# Mutating an antibody Fv against a bacterial Fido domain-containing protein

Target, a bacterial Fido domain-containing protein: MSPRFLSLAEVLEFHEDLLRSFGGKPGIRDLALLESAVVMPQSGSGQEYFHEFPFGMAAAYAYHIAQNHAFVDGNKRTALATALVFLEINGHPVLGGEAELEAATRRVASGKLDKDGFASILEKTYKLCKGGT

Starting Fv, heavy and light variable domains: VH: DVQLQESGPSLVKPSQTLSLTCSVTGDSITSQTASWIRKFPGNRLEYMGYVNVLGITFYNPSLKSRISITRDTSKNQYYLDLNSVTTEDTATYYCANTLRDYWGQGTLVTVSA VL: DIVLTQSPATLSVTPGNSVSLSCRASQSIYNYLHWYQQKSHESPRLLIKFASELASGIPSRFSGSGSGTDFTLSINSVETEDFGMYFCQQVYSLHKTFGGGTKLEIK

This is the structural model for those sequences.
């Protein structure tokens, strides 16, 4: 159970692809805030992470990217995309519920939903939309 | 049950664009992912690219300059475009949701003058 | 790219015997390795996920082991329907790569 964390380079790639698909101005307003958001899910003490694998860690990506506003445009979409890619690469793909997850991401960005609340929504959506037989 | 089926030309001339369609039945592609994978003569597999439930794409770096993967949720289809093909692009092309192990049957595309 | 080297390229076996197929990665991929089977004129089928987890509907004679760079697919008591190609795939990178394959054929 060694989590595969997403790198800054990978998050930047998601952001570039999202801008190509949905529009928006490229650019990073604050690289230090972006780096902080990207490393937050793996933060911890000793051999213990502060965020629970996998949904707590996924929510930490989404929360910090959406809250930090480190990109010029596309912060909310990048936040959600990063969380979903993290879950997918770690064997917990969320295959549905996009409208609900986008609404939840907007609530995170506006301060109406915390990390634990977003983690719970991710886990609930995963279980409702769980693929495979 | 979800089914995937590839369609498109079986013969493409060098320098042209290879265009394939993956038709999905049994569920909406808004709840699916798709990978394009090809098998060359000699049985070597190559991962070409991936589109996720949000429509975000990831491409094989060696193909990135000439590949495009798109989708149309209203038609429930994925598309592969591969520009500037050569005979080395001759392969059987699969669309797949590898997260659920759903595969199309594959379509052989031959690139020949 | 993460390179996966499969060996042997071809493995001949009499049904009822057991075999092991090797996959070696060019860097550590932890347990992020899948195994696929592809029979003639069929699409690939997932056998093993995350090095050792048996995929749904796959017979228990299939098993996987290994971590880091060295992985093994084992088939206990090979059956006639098991002949075909076997591929490993790393899923550690977003650019997923396949091994060159091992052909399992009747001796």
């Amino acid at each position: 159970m060694s989590p595969r964390f997403l790198s800054l380079a990978e998050v930047l790639e998601f952001h570039e692809d999202l801008l190509r698909s949905f529009g928006g101005k490229p650019g990073i307003r604050d690289l230090a805030l972006l780096e902080s958001a990207v490393v937050m899910p793996q933060s911890g003490s000793g051999q213990e992470y502060f965020h629970e694998f996998p949904f707590g860690m996924a929510a930490a990506y989404a929360y910090h990217i959406a809250q930090n506003h480190a990109f010029v445009d596309g912060n909310k979409r990048t936040a959600l995309a990063t969380a979903l890619v993290f879950l997918e690469i770690n064997g917990h793909p969320v295959l549905g519920g996009e409208a609900e997850l986008e609404a939840a991401t907007r609530r995170v960005a506006s301060g109406k939903l915390d990390k634990d609340g977003f983690a719970s929504i991710l886990e609930k959506t995963y279980k409702l939309c769980k693929g495979g037989t | 049950d979800v089914q995937l089926q590839e369609s498109g030309p079986s013969l493409v001339k060098p320098s042209q664009t290879l265009s394939l369609t993956c038709s999905v039945t049994g569920d909406s592609i808004t709840s699916q992912t798709a990978s394009w994978i090809r098998k060359f003569p000699g049985n070597r597999l190559e991962y070409m690219g991936y589109v996720n439930v949000l429509g975000i794409t990831f491409y094989n770096p060696s193909l990135k300059s000439r590949i495009s993967i798109t989708r149309d949720t209203s038609k429930n289809q994925y598309y592969l475009d591969l520009n500037s093909v050569t005979t080395e692009d001759t392969a059987t092309y699969y669309c797949a949701n590898t997260l659920r192990d759903y595969w199309g049957q594959g379509t052989l595309v031959t690139v020949s003058a | 790219d993460i390179v996966l080297t499969q060996s042997p390229a071809t493995l001949s076996v009499t049904p009822g015997n057991s075999v092991s197929l090797s996959c070696r990665a060019s860097q550590s991929i932890y347990n992020y390795l899948h195994w696929y089977q592809q029979k003639s004129h069929e699409s690939p089928r997932l056998l093993i996920k995350f090095a050792s987890e048996l995929a749904s509907g796959i017979p228990s004679r299939f098993s996987g082991s290994g971590s880091g760079t060295d992985f093994t697919l084992s088939i206990n008591s090979v059956e006639t329907e098991d002949f075909g190609m076997y591929f490993c795939q790393q899923v550690y990178s977003l650019h997923k790569t396949f091994g060159g394959g091992t052909k399992l054929e009747i001796k």

Binder residues carry the prefix H: or L:, target residues carry none, and numbering is sequential along each chain. All structures and changes in binding are computed, not measured.

The site includes a helical surface where hydrophobic Phe14, Leu18, Leu80, Ala81, Leu84 and Val85 lie among acidic Glu10, Glu13, Asp17 and Glu88. Loops supply much of the rest: the N-terminus through Arg4, the stretch from Gly91 to Gly97, and the tail from Cys129 onward. In the starting model, CDR-H2 covers much of the helical surface, CDR-H3 reaches Pro93, Leu95 and the tail, and the light chain meets the N-terminus.

Each variant is built on, and compared with, the best design so far, called the template.

## L: tyrosine 92 to leucine

L:Tyr92, in CDR-L3, lies against Arg4 and hydrogen bonds to it through its own backbone. Mutation to leucine leaves the predicted hold on the target far looser, so the starting design remains the template.

Leucine keeps both interactions, while L:Phe50 gains contact with Met1 and L:Leu94 loses Glu10. These shifts hardly explain so large a loss. Possibly a flat aromatic ring suits the arginine better than a branched aliphatic group does.

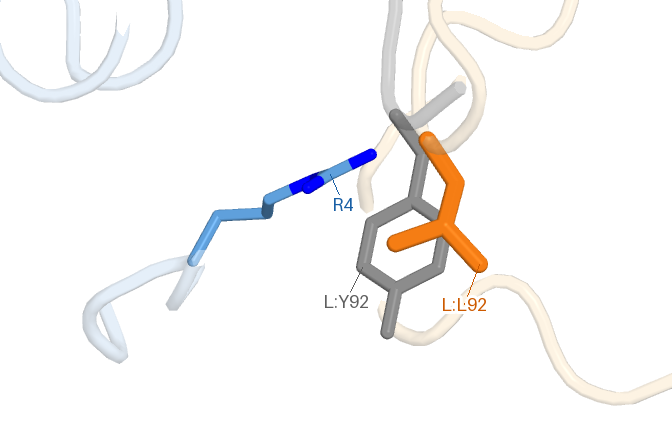
L: tyrosine 92 to leucine beside Arg4, with the old side chain in gray, the new one in orange and the target in blue. Throughout, dashed lines are the polar contacts of just the one model drawn; the text goes by what most predictions agree on, which may be fewer bonds.

## H: serine 31 to isoleucine

H:Ser31, in CDR-H1, only grazes Leu95 and Gly96. Following mutation to isoleucine, predicted binding is reduced, and the template keeps serine.

Isoleucine rests more firmly against Gly96, but H:Arg100 loses its hydrogen bond to the Cys129 backbone. A bulky nonpolar group here may disturb the fit of the neighboring loops.

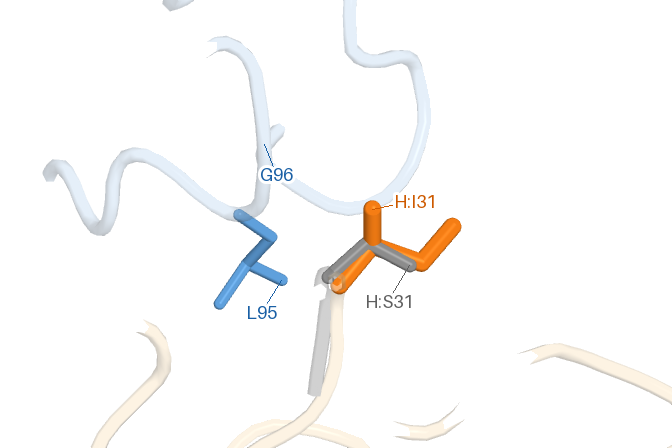
H: serine 31 to isoleucine, with Leu95 and Gly96.

## H: serine 31 to asparagine

The same serine, at the fringe of Leu95 and Gly96, now becomes asparagine. This mutation strengthens modelled binding, and the variant becomes the template.

H:Asn31 brushes Leu95, Gly96 and Gly97 without any firm new interaction, so the contacts leave the gain unexplained. Taken with the isoleucine result, it suggests that a polar side chain suits this glycine-containing loop, where backbone groups are accessible.

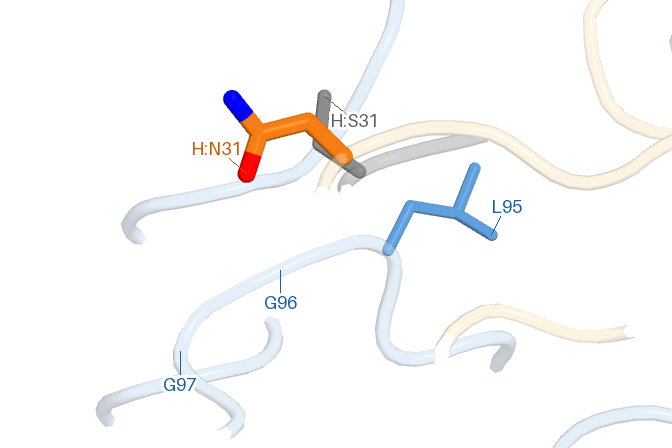
H: serine 31 to asparagine, with Leu95, Gly96 and Gly97.

## H: phenylalanine 58 to leucine

H:Phe58, in CDR-H2, sits against Phe14. The leucine variant is predicted to bind about on par with the template and is not carried forward.

Leucine still meets Phe14. Elsewhere, H:Ile56 gains Phe22, H:Thr57 hydrogen bonds to Ser21 and H:Lys64 forms a salt bridge with Asp17, while H:Leu54 loses Ala81 and H:Leu99 loses Leu95. The shifts may cancel, and the aromatic ring appears dispensable.

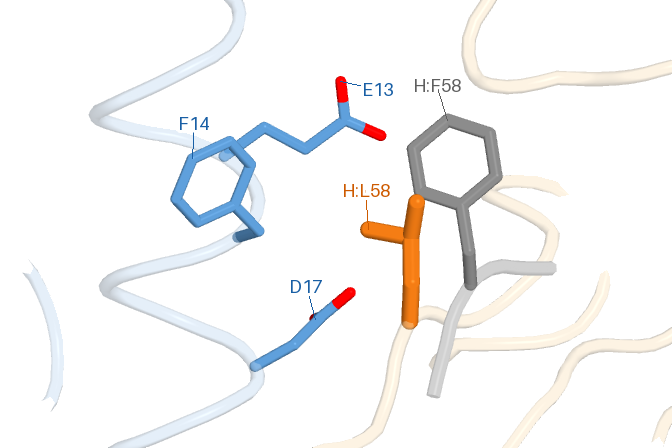
H: phenylalanine 58 to leucine, with Glu13, Phe14 and Asp17.

## H: threonine 57 to lysine

H:Thr57, also in CDR-H2, makes only glancing contact with Asp17. Compared with the template, lysine produces tighter predicted binding and is carried forward.

H:Lys57 lies along Asp17, forms a salt bridge with it and adds a hydrogen bond from its own backbone. H:Ile56 also gains contact with Phe14. The likely benefit is a long, positive side chain reaching an acid that threonine leaves largely unengaged.

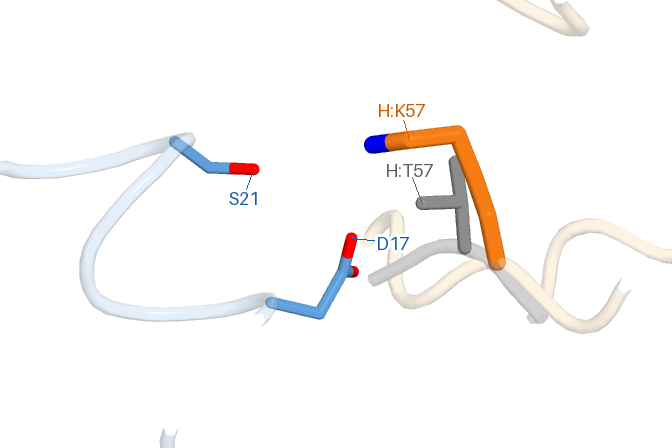
H: threonine 57 to lysine, with Asp17 and Ser21.

## L: lysine 96 to leucine

L:Lys96, in CDR-L3, is just within reach of Glu88. With leucine in its place, the modelled interface becomes much weaker, so lysine stays.

Leucine finds no lasting contact with the target. In the heavy chain, H:Ile56 loses Phe14 and H:Lys57 loses its salt bridge to Asp17. Charges attract without close packing, so a positive group near Glu88 may matter more than its faint contact implies.

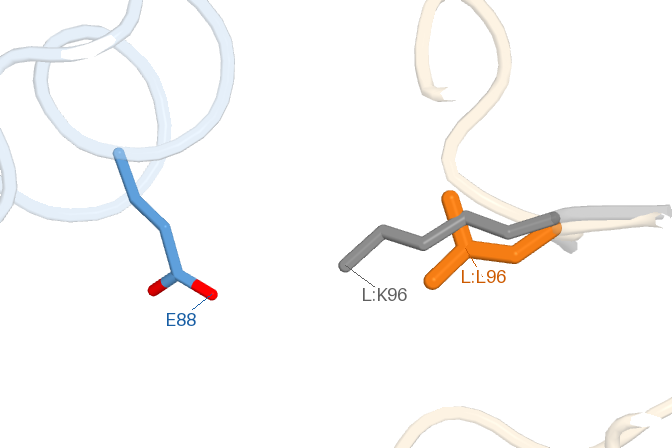
L: lysine 96 to leucine, with Glu88.

## L: tyrosine 92 to glutamate

L:Tyr92, still resting on Arg4 and bonded to it through the backbone, now becomes glutamate. This leaves the computed hold on the target far looser, and the template is unchanged.

Glutamate keeps the backbone bond and forms a salt bridge with Arg4, but the packing against that residue disappears. H:Ile56 also loses Phe14, and L:Leu94 loses Ile89. Neither leucine's hydrophobicity nor a complementary charge replaces tyrosine, which points to a role for its broad ring.

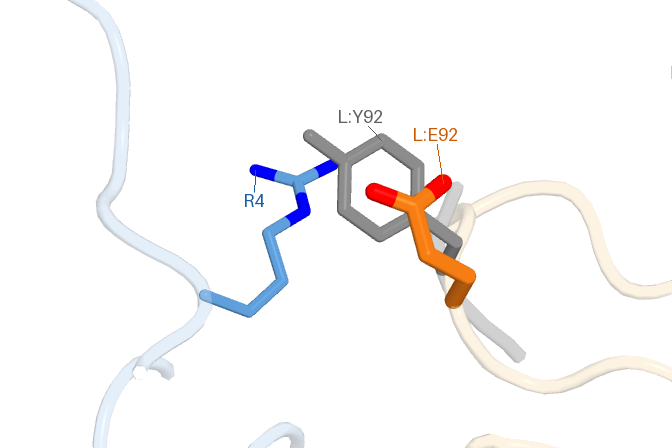
L: tyrosine 92 to glutamate, with Arg4.

## H: leucine 54 to isoleucine

H:Leu54, in CDR-H2, nestles among Leu80, Ala81, Leu84 and Glu98. Following mutation to isoleucine, predicted binding is essentially unaltered, and leucine stays.

Isoleucine gives up Leu80 but keeps the other neighbors. This mostly nonpolar patch seems to accept either branching pattern.

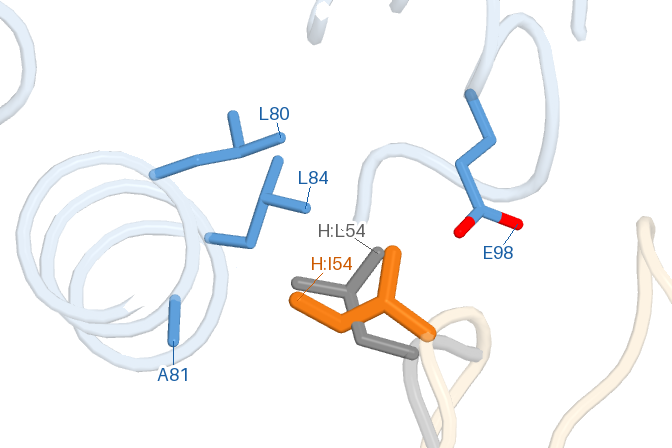
H: leucine 54 to isoleucine, with Leu80, Ala81, Leu84 and Glu98.

## H: glycine 55 to alanine

H:Gly55, in CDR-H2, has only marginal contact with Asp17. Alanine leaves modelled binding about as it is and is not adopted.

The new residue skims Asp17 and Ser21. There is apparently room for a methyl group, but little for it to grip.

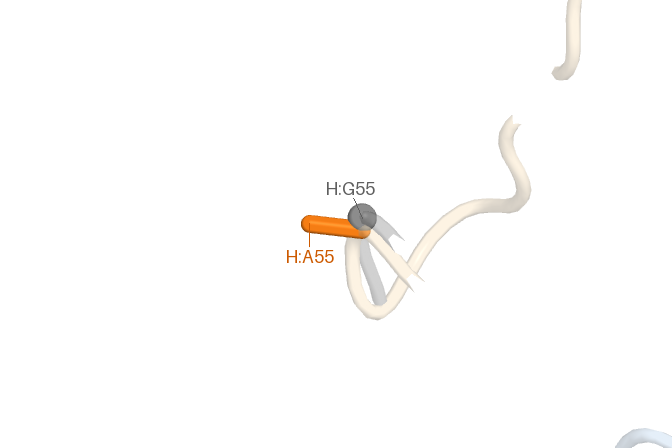
H: glycine 55 to alanine, with no target residue near enough to be drawn.

## H: isoleucine 56 to valine and L: tyrosine 32 to phenylalanine

H:Ile56, in CDR-H2, contacts Phe14, Asp17, Leu18 and Ala81. L:Tyr32, in CDR-L1, lies against Met1 and Arg4 and hydrogen bonds to Asn90 and the backbones of Ser2 and Arg4. The variant with valine and phenylalanine is predicted to bind more tightly and becomes the template.

H:Val56 retains only Leu18. L:Phe32 keeps Met1 and Arg4 but loses the hydrogen bonds, and H:Phe58 loses Phe14. These thinner contacts do not explain the gain, and since the mutations arrive together, neither can be credited alone.

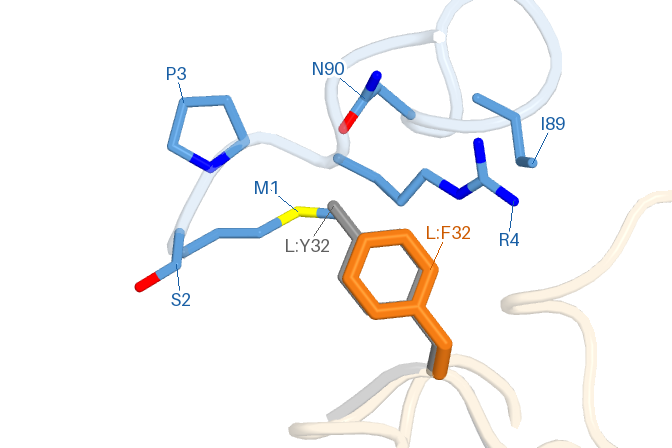
L: tyrosine 32 to phenylalanine, with Met1 through Arg4, Ile89 and Asn90.

## L: leucine 94 to isoleucine

L:Leu94, in CDR-L3, touches Glu10 and Phe14. Compared with the template, isoleucine produces looser predicted binding, so leucine stays.

Isoleucine keeps only Phe14. H:Phe58 gains Phe14 and Val85, and H:Leu99 gains Leu95, but H:Lys57 loses its salt bridge, hydrogen bond and packing with Asp17. Branching nearer the backbone may shift how the Fv sits, at a cost the added nonpolar contacts do not repay.

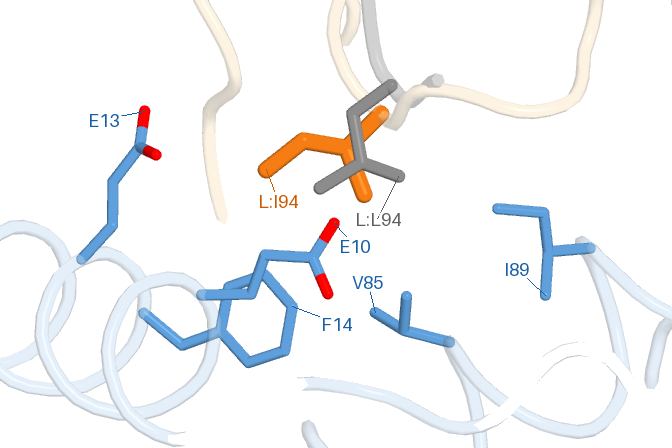
L: leucine 94 to isoleucine, with Glu10, Glu13, Phe14, Val85 and Ile89.

## H: tyrosine 50 to glutamine

H:Tyr50, in CDR-H2, leans on Glu88 and hydrogen bonds to it. With glutamine, the modelled interface becomes neither clearly stronger nor weaker, and tyrosine stays.

Glutamine preserves the hydrogen bond without the packing, while H:Phe58 gains Phe14 and Val85. The amide seems an adequate substitute, perhaps helped by those neighboring contacts.

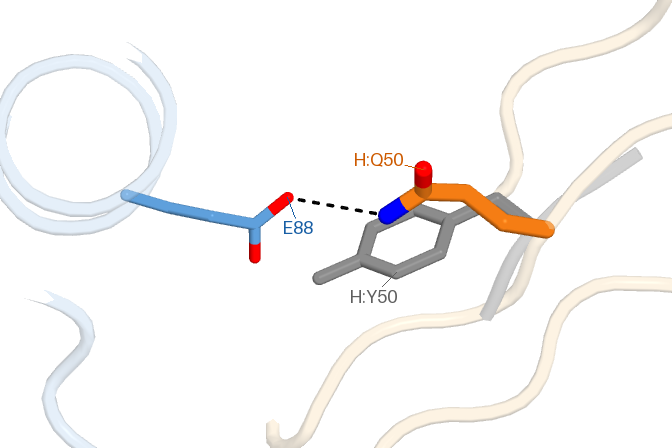
H: tyrosine 50 to glutamine, with Glu88.

## H: arginine 100 to lysine

H:Arg100, in CDR-H3, lies against Leu95 and Gly131 and hydrogen bonds to the backbones of Cys129 and Gly131. Lysine leaves the predicted hold about as it was, and the template keeps arginine.

Lysine retains the packing but not the hydrogen bonds. Bonds to a potentially flexible tail may add little, provided a long, positive side chain fills the space.

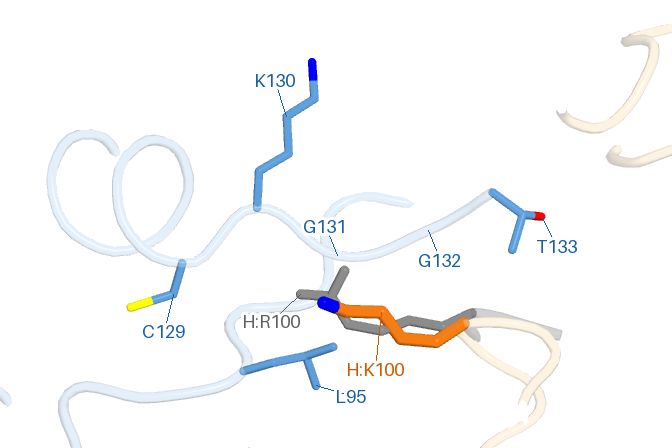
H: arginine 100 to lysine, with Leu95 and Cys129 through Thr133.

## H: threonine 30 to serine

H:Thr30, in CDR-H1, scarcely reaches Gly96. Following mutation to serine, computed binding is about the same, and threonine stays.

Serine makes the same faint contact, suggesting that threonine's methyl group contributes little at this edge of the interface.

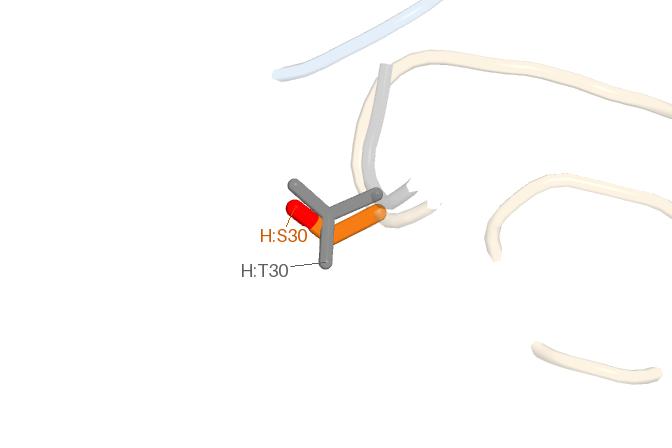
H: threonine 30 to serine, with no target residue close enough to appear.

## H: tyrosine 50 to tryptophan and L: phenylalanine 32 to tyrosine

H:Tyr50 engages Glu88 through packing and a hydrogen bond, while L:Phe32 rests on Met1 and Arg4. Introducing tryptophan and restoring the light-chain tyrosine leaves predicted binding about as it is, and neither mutation is kept.

H:Trp50 trades Glu88 for contact with Val85. L:Tyr32 keeps Arg4, loses Met1 and hydrogen bonds to Asn90 and the Ser2 backbone. The mutations may each be neutral or may offset one another.

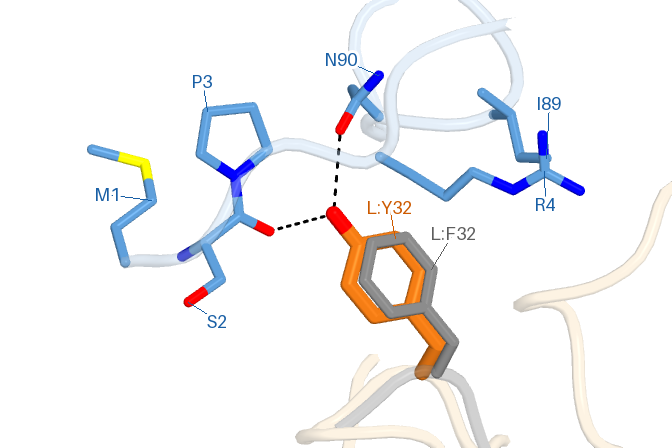
L: phenylalanine 32 to tyrosine, with Met1 through Arg4, Ile89 and Asn90.

## The final design and what the target favors

The best design overall carries H: serine 31 to asparagine, H: isoleucine 56 to valine, H: threonine 57 to lysine and L: tyrosine 32 to phenylalanine. Its predicted binding is far better than that of the starting Fv, and its interface is modelled with confidence. In that model, H:Lys57 also hydrogen bonds to Ser21, and L:Lys96 forms a salt bridge with Glu88.

Final Fv: VH: DVQLQESGPSLVKPSQTLSLTCSVTGDSITNQTASWIRKFPGNRLEYMGYVNVLGVKFYNPSLKSRISITRDTSKNQYYLDLNSVTTEDTATYYCANTLRDYWGQGTLVTVSA VL: DIVLTQSPATLSVTPGNSVSLSCRASQSIYNFLHWYQQKSHESPRLLIKFASELASGIPSRFSGSGSGTDFTLSINSVETEDFGMYFCQQVYSLHKTFGGGTKLEIK

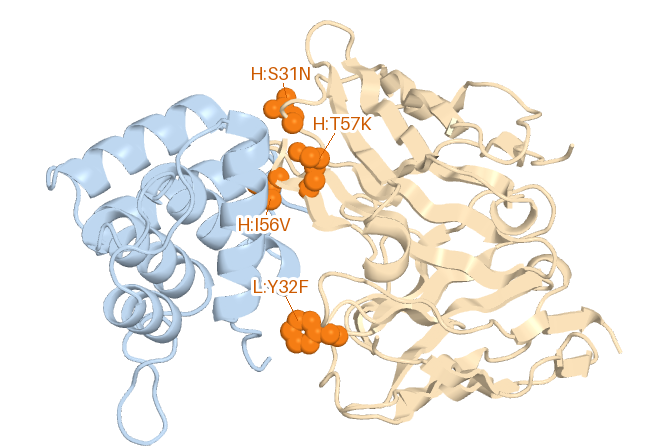
The final complex, with the target in pale blue, the binder in pale orange and side chains that differ from the start as orange spheres.

The predictions favor positive side chains facing the acidic helices: H:Lys57 at Asp17 and L:Lys96 at Glu88. Framework residue H:Lys64 at Glu13 fits this pattern, though no variant tests it. At Arg4 they favor the aromatic L:Tyr92, and beside Gly96 the polar H:Asn31. H:Val56 and L:Phe32 are supported as a pair.

Nonpolar side chains cover the hydrophobic surface, with leucine preferred at L:94, leucine or isoleucine at H:54, and phenylalanine or leucine at H:58. There is also latitude for glutamine at H:50, lysine at H:100, alanine at H:55 and serine at H:30.

Above all, the predictions argue against leucine or glutamate at L:92 and leucine at L:96, and less strongly against isoleucine at H:31 or L:94. Each of these also costs a contact elsewhere in the model, so a mutation is best judged across the whole interface.